# Substitutions in an antibody Fv directed at a Lacticaseibacillus DUF5348 domain-containing protein

Target sequence: MATIEYNPDSQRYVIDGVELHAGYPVTLILADGSDFETHIESDAGGWYLVGLKDSDRYNIAGLKAKGY

Starting Fv, with each chain numbered sequentially: VH: QVQLQQSGPELVRPGASVKMSCKASGYTFTKKDMHWVKQRPGQALEWIGMIDPNNGRTTLNQKFRGKATLNVDKSSNTAYMQLSSLTSEDSAVYYCARFKGGLDYWGQGTTLTVSS VL: DIQMTQSPASLSASVGETVTITCRASENVFFLLTWYQQKQGKSPQLLVYNADKLAEGVPSRFSGSGSGTQFSLKINSLQPEDFGGYFCQHSLVDPFTFGGGTKLEVK

Modelled complex:
């Protein structure tokens, strides 16, 4: 299990030091231990995970995910 | 409709430099990385590097450091690649391509011929 | 650098046959493997990304599989338009290297 981190120098999110590019798969590990398979995208508001609604859509740092 | 329109063919002498362009349309230019790829006749594809159009950050294959320079002009939705100190080994077709999951849209290619 | 070894380098097949092309990475690239088709004199076109996801408009007779270091592209019931070049590429870390290619020719 890894944590999504933000690199302010590149303005990109990383998992285990791997930089995430548009379309990369991301599997979140939810609080109940289940997986949520998604991918990362970018729009005018910034980088986001598809299918996450109404919360910190453009601030995904700290979310738990499967590692690289 | 995503399109990447590349500049026309170039014929240049050894030792010169060339700058080629890749104009993007049909998507938000600043939101997808632009990659550059080399292909000599009958050969495999070779990854040159990529540029983040939002902030200009470049990542180059070490093989192309000192050879290739990548830039963007956000106001014209255009990516540029400059190749310097040209030799016959630089004669190839050069592609720009947008990255989303993979290189999902490609330009038509710019043919560079370096002749003595 | 991560090396991508593609096999076979060339393959002859007839319309209606099923073929499989393989790609091996020298290091674990997880699911970050992409397949392209390139016809003679044309730009490459995306077929499969993230190992097994078909790109928009790609016929369902194409399928990708694998993860880690071993990947396959399978083409069921070959059509005349499927002959040409095929390349894999990883996108884990720079450089995002390509495989050497497979030329699929009509028998």
């Amino acid at each position: 299990m890894a944590t999504i981190e933000y690199n302010p120098d590149s303005q990109r999110y990383v998992i285990d030091g791997v930089e995430l590019h548009a379309g990369y798969p991301v599997t979140l590990i939810l609080a109940d231990g289940s997986d949520f398979e998604t991918h990362i995208e970018s729009d005018a508001g910034g980088w986001y995970l598809v299918g996450l609604k109404d919360s910190d859509r453009y601030n995904i740092a700290g979310l738990k995910a499967k590692g690289y | 409709q995503v399109q990447l329109q590349q500049s026309g063919p170039e014929l240049v002498r050894p030792g010169a430099s060339v700058k080629m362009s890749c104009k993007a349309s049909g998507y938000t230019f600043t939101k997808k990385d632009m990659h550059w790829v080399k292909q000599r006749p009958g050969q495999a594809l070779e990854w040159i590097g990529m540029i983040d159009p939002n902030n200009g950050r470049t990542t180059l294959n070490q093989k192309f450091r000192g050879k290739a320079t990548l830039n963007v002009d956000k106001s014209s939705n255009t990516a540029y690649m400059q190749l310097s100190s040209l030799t016959s080994e630089d004669s190839a077709v050069y592609y720009c391509a947008r990255f989303k999951g993979g290189l999902d849209y490609w330009g038509q290619g710019t043919t560079l011929t370096v002749s003595s | 650098d991560i090396q991508m070894t593609q096999s076979p380098a060339s393959l002859s097949a007839s319309v209606g046959e099923t073929v499989t092309i393989t790609c091996r990475a020298s290091e674990n690239v997880f699911f970050l493997l992409t397949w392209y088709q390139q016809k003679q004199g044309k730009s490459p076109q995306l077929l499969v990304y993230n190992a097994d996801k078909l790109a928009e408009g790609v016929p369902s007779r194409f399928s990708g599989s694998g993860s880690g270091t071993q990947f396959s592209l399978k083409i069921n019931s070959l059509q005349p338009e499927d002959f040409g070049g095929y390349f894999c590429q990883h996108s884990l870390v720079d450089p995002f290297t390509f495989g050497g290619g497979t030329k699929l020719e009509v028998k």

All structures and binding outcomes described here came from computational prediction, and none was measured.

## Side chains facing target E41, Y24 and R12

Heavy-chain K100R with light-chain L32E made predicted binding much weaker than in the starting design, the initial parent. Heavy-chain K100 in CDR-H3 had formed a salt bridge with target E41, and light-chain L32 in CDR-L1 had packed against target Y24, P25 and Y68. The variant could not be placed reliably on the target. Arginine preserves the charge, so a carboxylate on a hydrophobic patch seemed the likelier cause, although the substitutions were not separated.

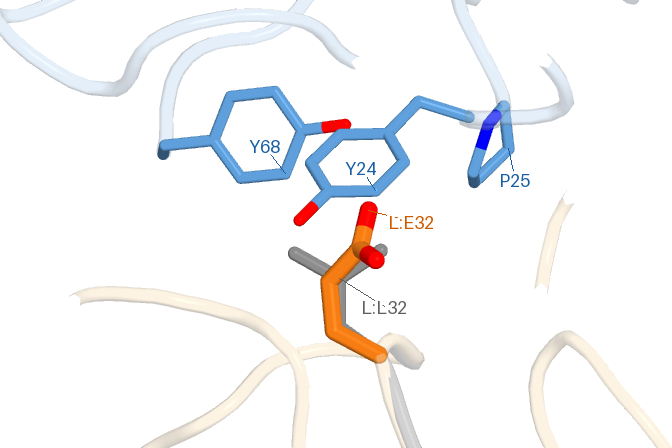
Light-chain L32E near target Y24, P25 and Y68, overlaid on the parent's pose, with the old side chain gray, the new one orange and target residues blue. In every panel, a dashed line is a polar contact in that particular model; some don't hold up in repeat predictions, and the text doesn't count them.

Heavy-chain D33S, in CDR-H1, was predicted to destabilize the complex severely. The aspartate had made a salt bridge with target R12 and a hydrogen bond to target H21, whereas the serine variant had no dependable binding mode. Serine is shorter and uncharged, and probably could not replace the pairing with arginine.

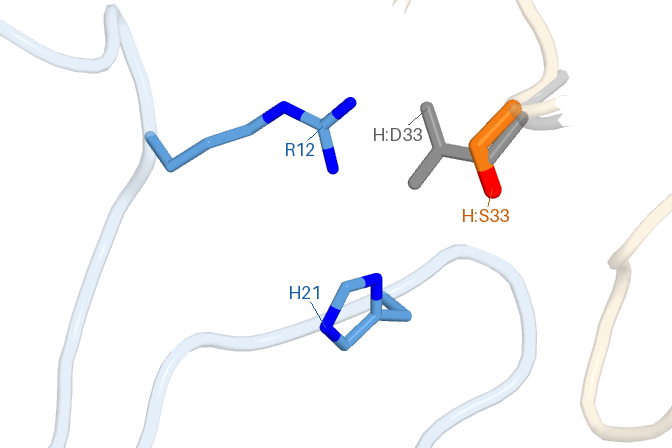
Heavy-chain D33S overlaid on the parent's pose, with target R12 and H21.

Predicted affinity was also far lower with heavy-chain D33K, and the binding geometry was again uncertain. Lysine removed the negative charge that had paired with target R12 and would have brought a positive one close to it.

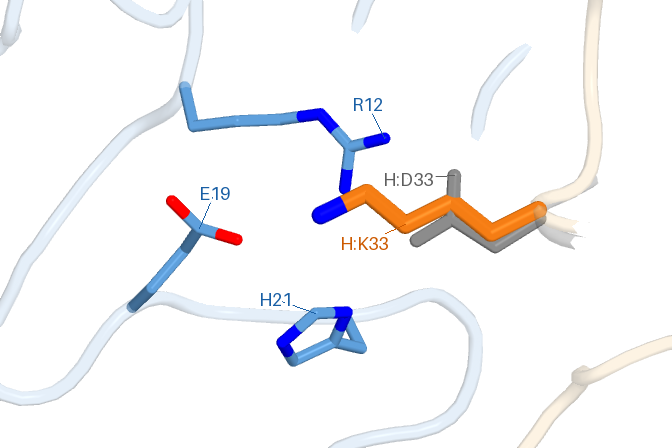
Heavy-chain D33K overlaid on the parent's pose, with target R12, E19 and H21.

The variant combining heavy-chain D33Q and light-chain L32I was expected to be a much weaker binder, and it yielded no trustworthy complex. Isoleucine kept the light-chain position hydrophobic, but its effect was not isolated. Glutamine can form hydrogen bonds yet lacks a charge, so all three replacements of heavy-chain D33 were consistent with a need for an acid opposite target R12.

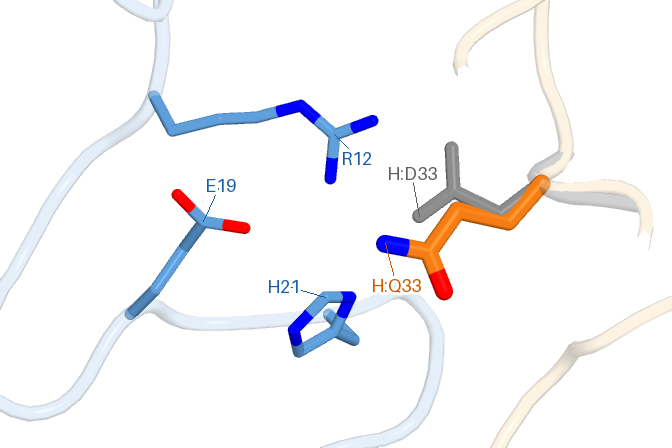
Heavy-chain D33Q overlaid on the parent's pose, with target R12, E19 and H21.

## Around target H21–P25 and E41–A44

With heavy-chain K100F/G101V, predicted binding was weaker. The phenylalanine lay against target A22, G23 and E41 but could not reproduce the salt bridge to E41. The valine kept the main-chain hydrogen bond to target A22 and added packing on G23. Elsewhere, heavy-chain K31 gained contact with target S42, while light-chain N50 lost its hydrogen bond to the target G23 backbone. The extra packing may not have compensated for the lost polar interactions.

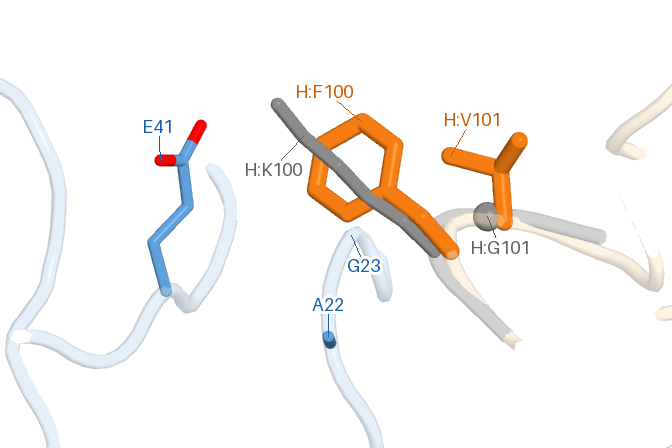
Heavy-chain K100F/G101V with target A22, G23 and E41.

Heavy-chain K31Y raised predicted affinity, and this variant became the parent. The CDR-H1 lysine had contacted only target D43, through packing and a hydrogen bond to its backbone. Tyrosine extended across target S42, D43 and A44, where a strand runs into a loop, and hydrogen-bonded to the A44 backbone. The ring probably helped by covering more surface while still offering a polar group.

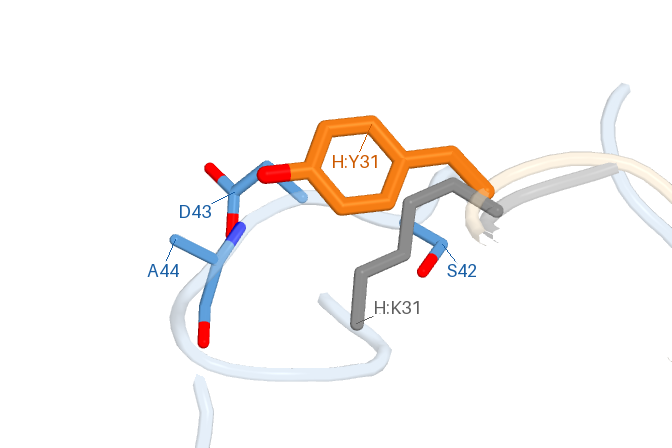
Heavy-chain K31Y with target S42, D43 and A44.

Heavy-chain F99A together with light-chain S91N was predicted to destabilize the complex. The CDR-H3 phenylalanine had rested on target H21 and Y24, whereas alanine only grazed A22. In CDR-L3, asparagine retained the backbone hydrogen bond to target Y24 but traded the serine's side-chain bond for packing. The heavy-chain K100 salt bridge and K32 packing also disappeared, and light-chain L32 shifted from target Y68 to P25. Loss of the aromatic ring was a plausible, though not isolated, cause.

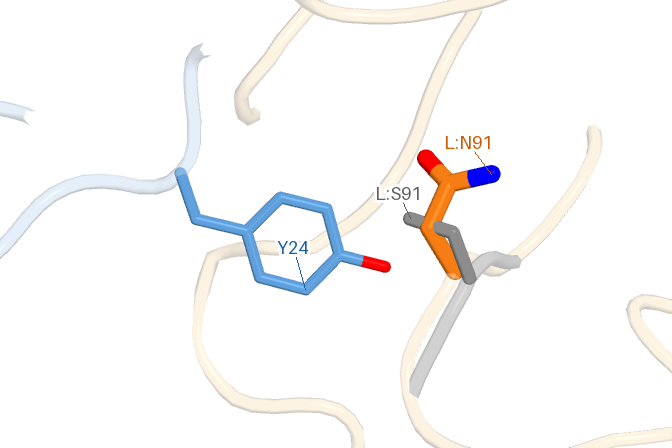
Light-chain S91N with target Y24.

## CDR-H2 and CDR-L1

Predicted binding was far weaker for heavy-chain D52G combined with light-chain F30E. The CDR-H2 aspartate had formed a second salt bridge with target R12, and glycine made no persistent contact. The glutamate still touched target Y68, as the phenylalanine had, but offered that ring a charged partner. The hydrogen bond from heavy-chain D33 to target H21 and the salt bridge from heavy-chain R57 to target E19 were also lost. Either substitution could have been responsible, and glycine may additionally have loosened the loop.

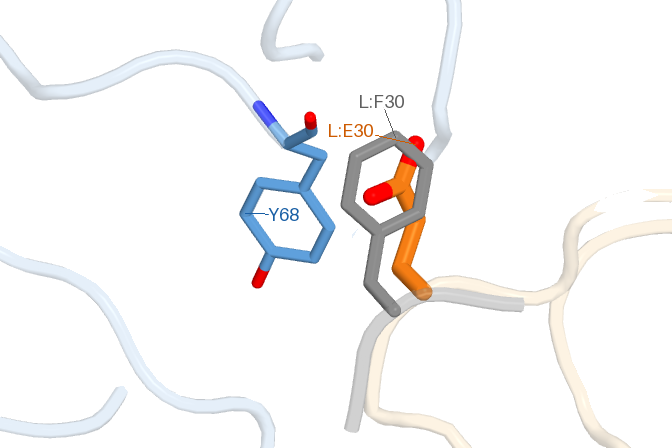
Light-chain F30E with target Y68.

Heavy-chain N54Q left predicted affinity essentially unchanged, and the parent was kept. The CDR-H2 asparagine had only brushed target Q11, and the longer glutamine found no regular partner, so little was lost or gained.

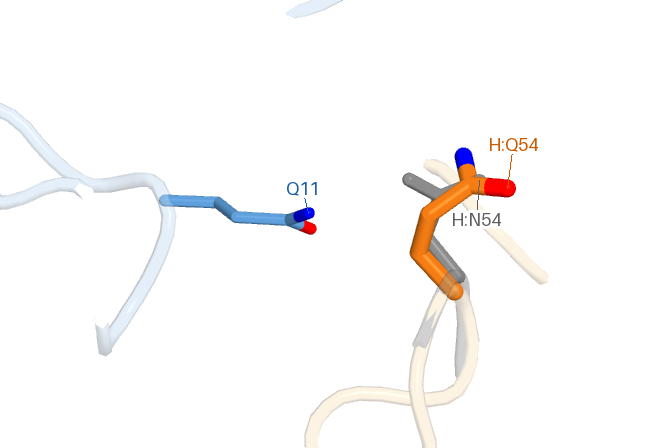
Heavy-chain N54Q with target Q11.

## CDR-H3, CDR-H2 and the neighboring target strands

The variant carrying heavy-chain K100Y and light-chain F30L was expected to be a stronger binder and became the new parent. In place of the lysine's salt bridge to target E41 and contact with A22, tyrosine packed on A22, G23 and E41 and hydrogen-bonded to H39 and E41. Leucine preserved the contact with target Y68. Heavy-chain K32 lost its packing and D33 its bond to target H21, while heavy-chain R57 was no longer close to the like-charged target R12. The hydroxyl may have supplied what phenylalanine lacked at heavy-chain position 100, but neither aromatic residue was tested alone.

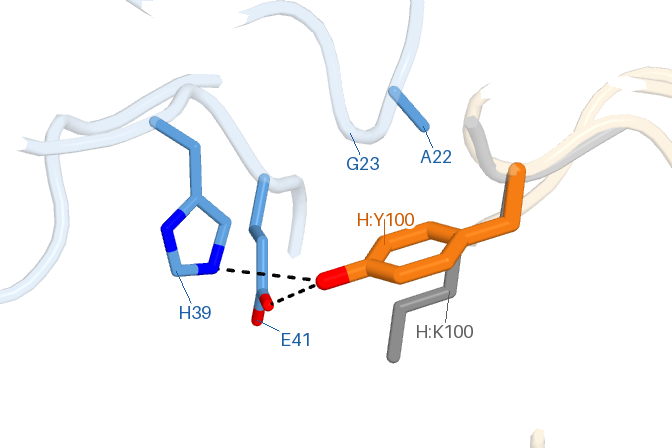
Heavy-chain K100Y with target A22, G23, H39 and E41.

Heavy-chain R57I had no appreciable effect on predicted binding and was not carried forward. The CDR-H2 arginine had packed on target S10, and isoleucine reached both S10 and Q11, while the salt bridge from heavy-chain D52 to target R12 was lost. A positive charge thus appeared unnecessary at this position.

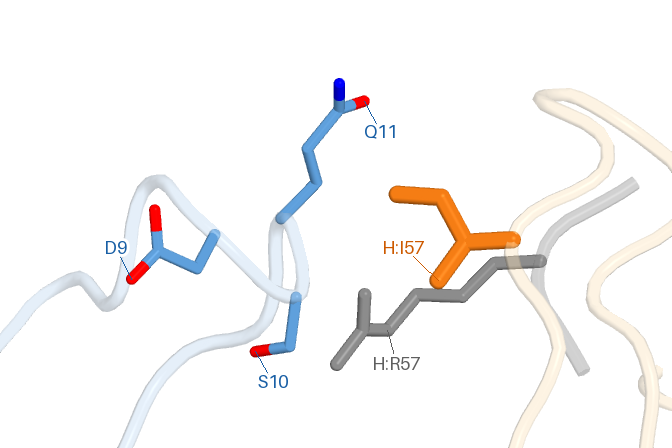
Heavy-chain R57I with target D9, S10 and Q11.

Predicted affinity was lower with heavy-chain F99S. Like alanine, serine gave up the packing on target H21 and Y24 and made only marginal contact with A22. Heavy-chain D33 regained its bond to target H21, and heavy-chain R57 again paired with target E19, though it also approached R12. This single substitution supported the inference that the two target rings need a large hydrophobic partner.

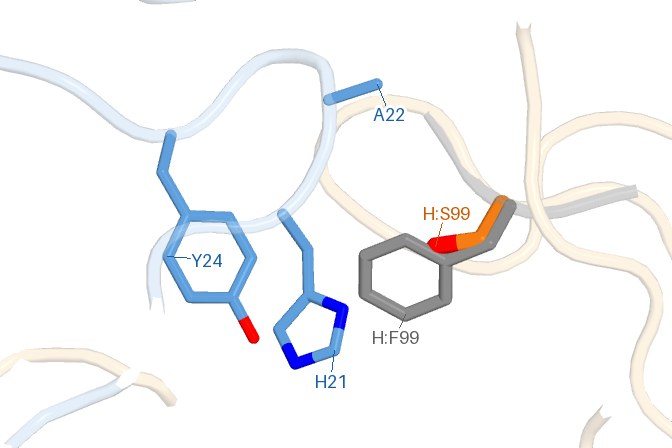
Heavy-chain F99S with target H21, A22 and Y24.

Heavy-chain N54Q/N55R was predicted to stabilize the complex, and both substitutions passed into the parent. At heavy-chain position 55, arginine exchanged a hydrogen bond to target Q11 for packing on Q11 and W47 and a hydrogen bond to S42. The glutamine, replacing an asparagine with no consistent contact, bonded to the backbone of target D43 and A44. Heavy-chain R57 gained a bond to target Q11, while D52 in the same loop lost its salt bridge. Because N54Q alone had been neutral in an earlier parent, the long arginine may have driven the gain or helped position the glutamine.

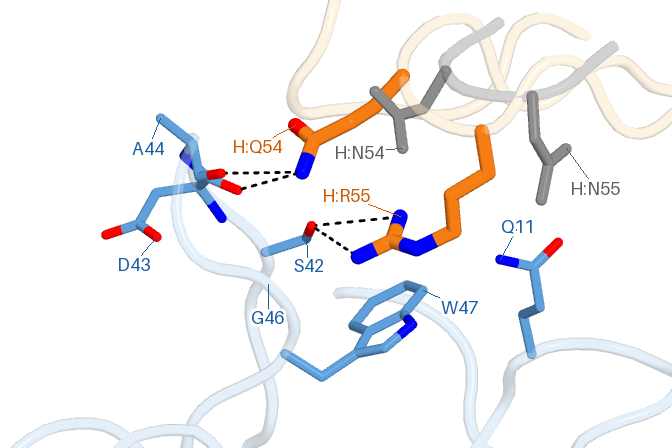
Heavy-chain N54Q/N55R with target Q11, S42, D43, A44, G46 and W47.

## Around target V18–Y24, S42–A44 and Y68

Predicted binding stayed about the same with heavy-chain G101S and light-chain L92S, which were not retained. The heavy-chain serine kept the main-chain bond to target A22 and added a hydrogen bond to the G23 backbone. The CDR-L3 serine gave up most of the leucine's contact with target V18. These changes may have offset each other, or both may have been minor.

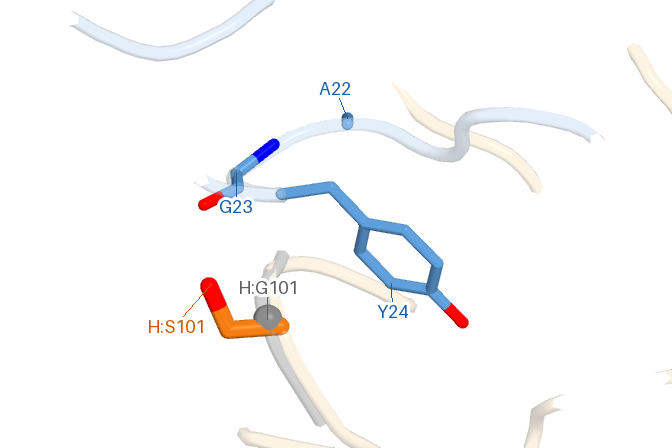
Heavy-chain G101S with target A22, G23 and Y24.

Heavy-chain Y31W paired with light-chain F96I was expected to give a weaker binder. Tryptophan still covered target S42 and D43 but lost both the packing and the hydrogen bond that tyrosine had made with A44. In CDR-L3, isoleucine no longer maintained the phenylalanine's contact with target H21. Both side chains remained hydrophobic, suggesting that shape and hydrogen bonding mattered, although their contributions could not be separated.

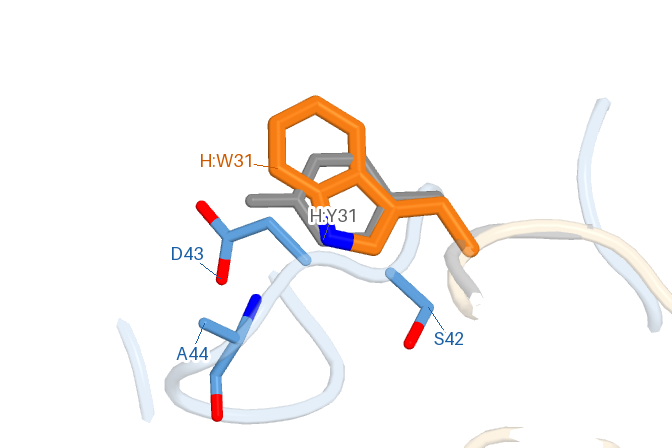
Heavy-chain Y31W with target S42, D43 and A44.

Heavy-chain G101Y was predicted neither to stabilize nor to destabilize the complex noticeably, and glycine was kept. Tyrosine added packing on target G23 and preserved the main-chain bond to A22, as valine and serine had. This position therefore seemed to act mainly through its backbone.

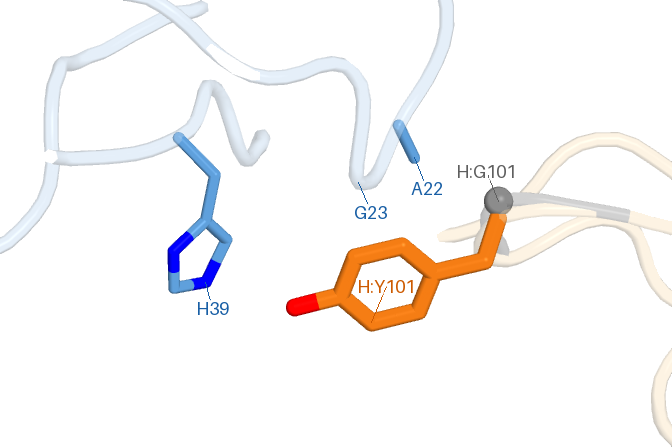
Heavy-chain G101Y with target A22, G23 and H39.

With light-chain L30I, predicted affinity was similar to that of the parent, which was retained. Leucine and isoleucine both lay against target Y68, suggesting that this contact was insensitive to where the side chain branched.

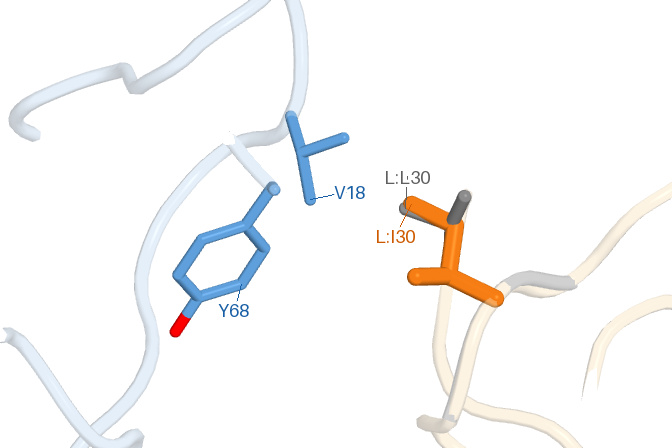
Light-chain L30I with target V18 and Y68.

## The resulting design and the target's preferences

The best design carried heavy-chain K31Y/N54Q/N55R/K100Y and light-chain F30L. Its interface was modelled with confidence, and its predicted binding was much stronger than that of the starting Fv.

Its sequence was: VH: QVQLQQSGPELVRPGASVKMSCKASGYTFTYKDMHWVKQRPGQALEWIGMIDPQRGRTTLNQKFRGKATLNVDKSSNTAYMQLSSLTSEDSAVYYCARFYGGLDYWGQGTTLTVSS VL: DIQMTQSPASLSASVGETVTITCRASENVLFLLTWYQQKQGKSPQLLVYNADKLAEGVPSRFSGSGSGTQFSLKINSLQPEDFGGYFCQHSLVDPFTFGGGTKLEVK

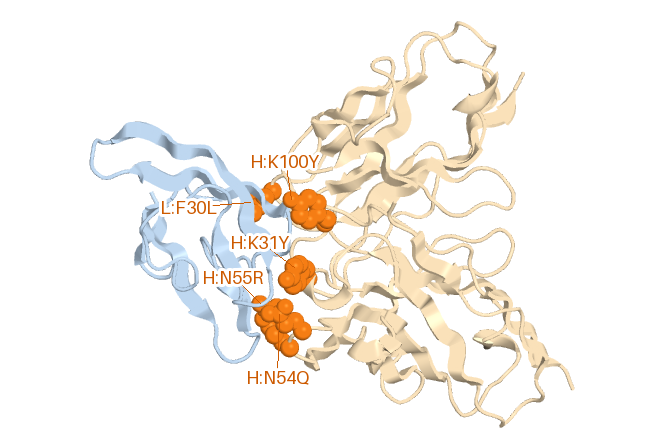
The whole final complex, with the target pale blue, the binder pale orange and side chains that differ from the start shown as orange spheres.

The predictions favored aspartate at heavy-chain position 33, opposite target R12, and a large aromatic residue at heavy-chain position 99, against target H21 and Y24. The second salt bridge to target R12, from heavy-chain D52, appeared dispensable, although the one variant replacing that residue had much lower predicted affinity. Hydrophobic side chains at light-chain positions 30, 32 and 96 covered target Y68, Y24 and H21, respectively, and light-chain S91 hydrogen-bonded to target Y24.

Predicted gains came with side chains that combined packing with hydrogen bonding around target H39–W47. These were tyrosine at heavy-chain position 31 on target S42–A44, tyrosine at heavy-chain position 100 beside target H39 and E41, and the heavy-chain Q54/R55 pair reaching target S42–A44 and W47. Heavy-chain positions 57 and 101 tolerated quite different side chains, and extra packing there brought no predicted benefit.

The predictions argued most clearly against a neutral or positive residue at heavy-chain position 33 and a small one at heavy-chain position 99. Less certainly, because the evidence came from paired substitutions, they disfavored glutamate at light-chain positions 30 and 32, aromatic replacements lacking the tyrosine hydroxyl at heavy-chain positions 31 and 100, and loss of the ring at light-chain position 96.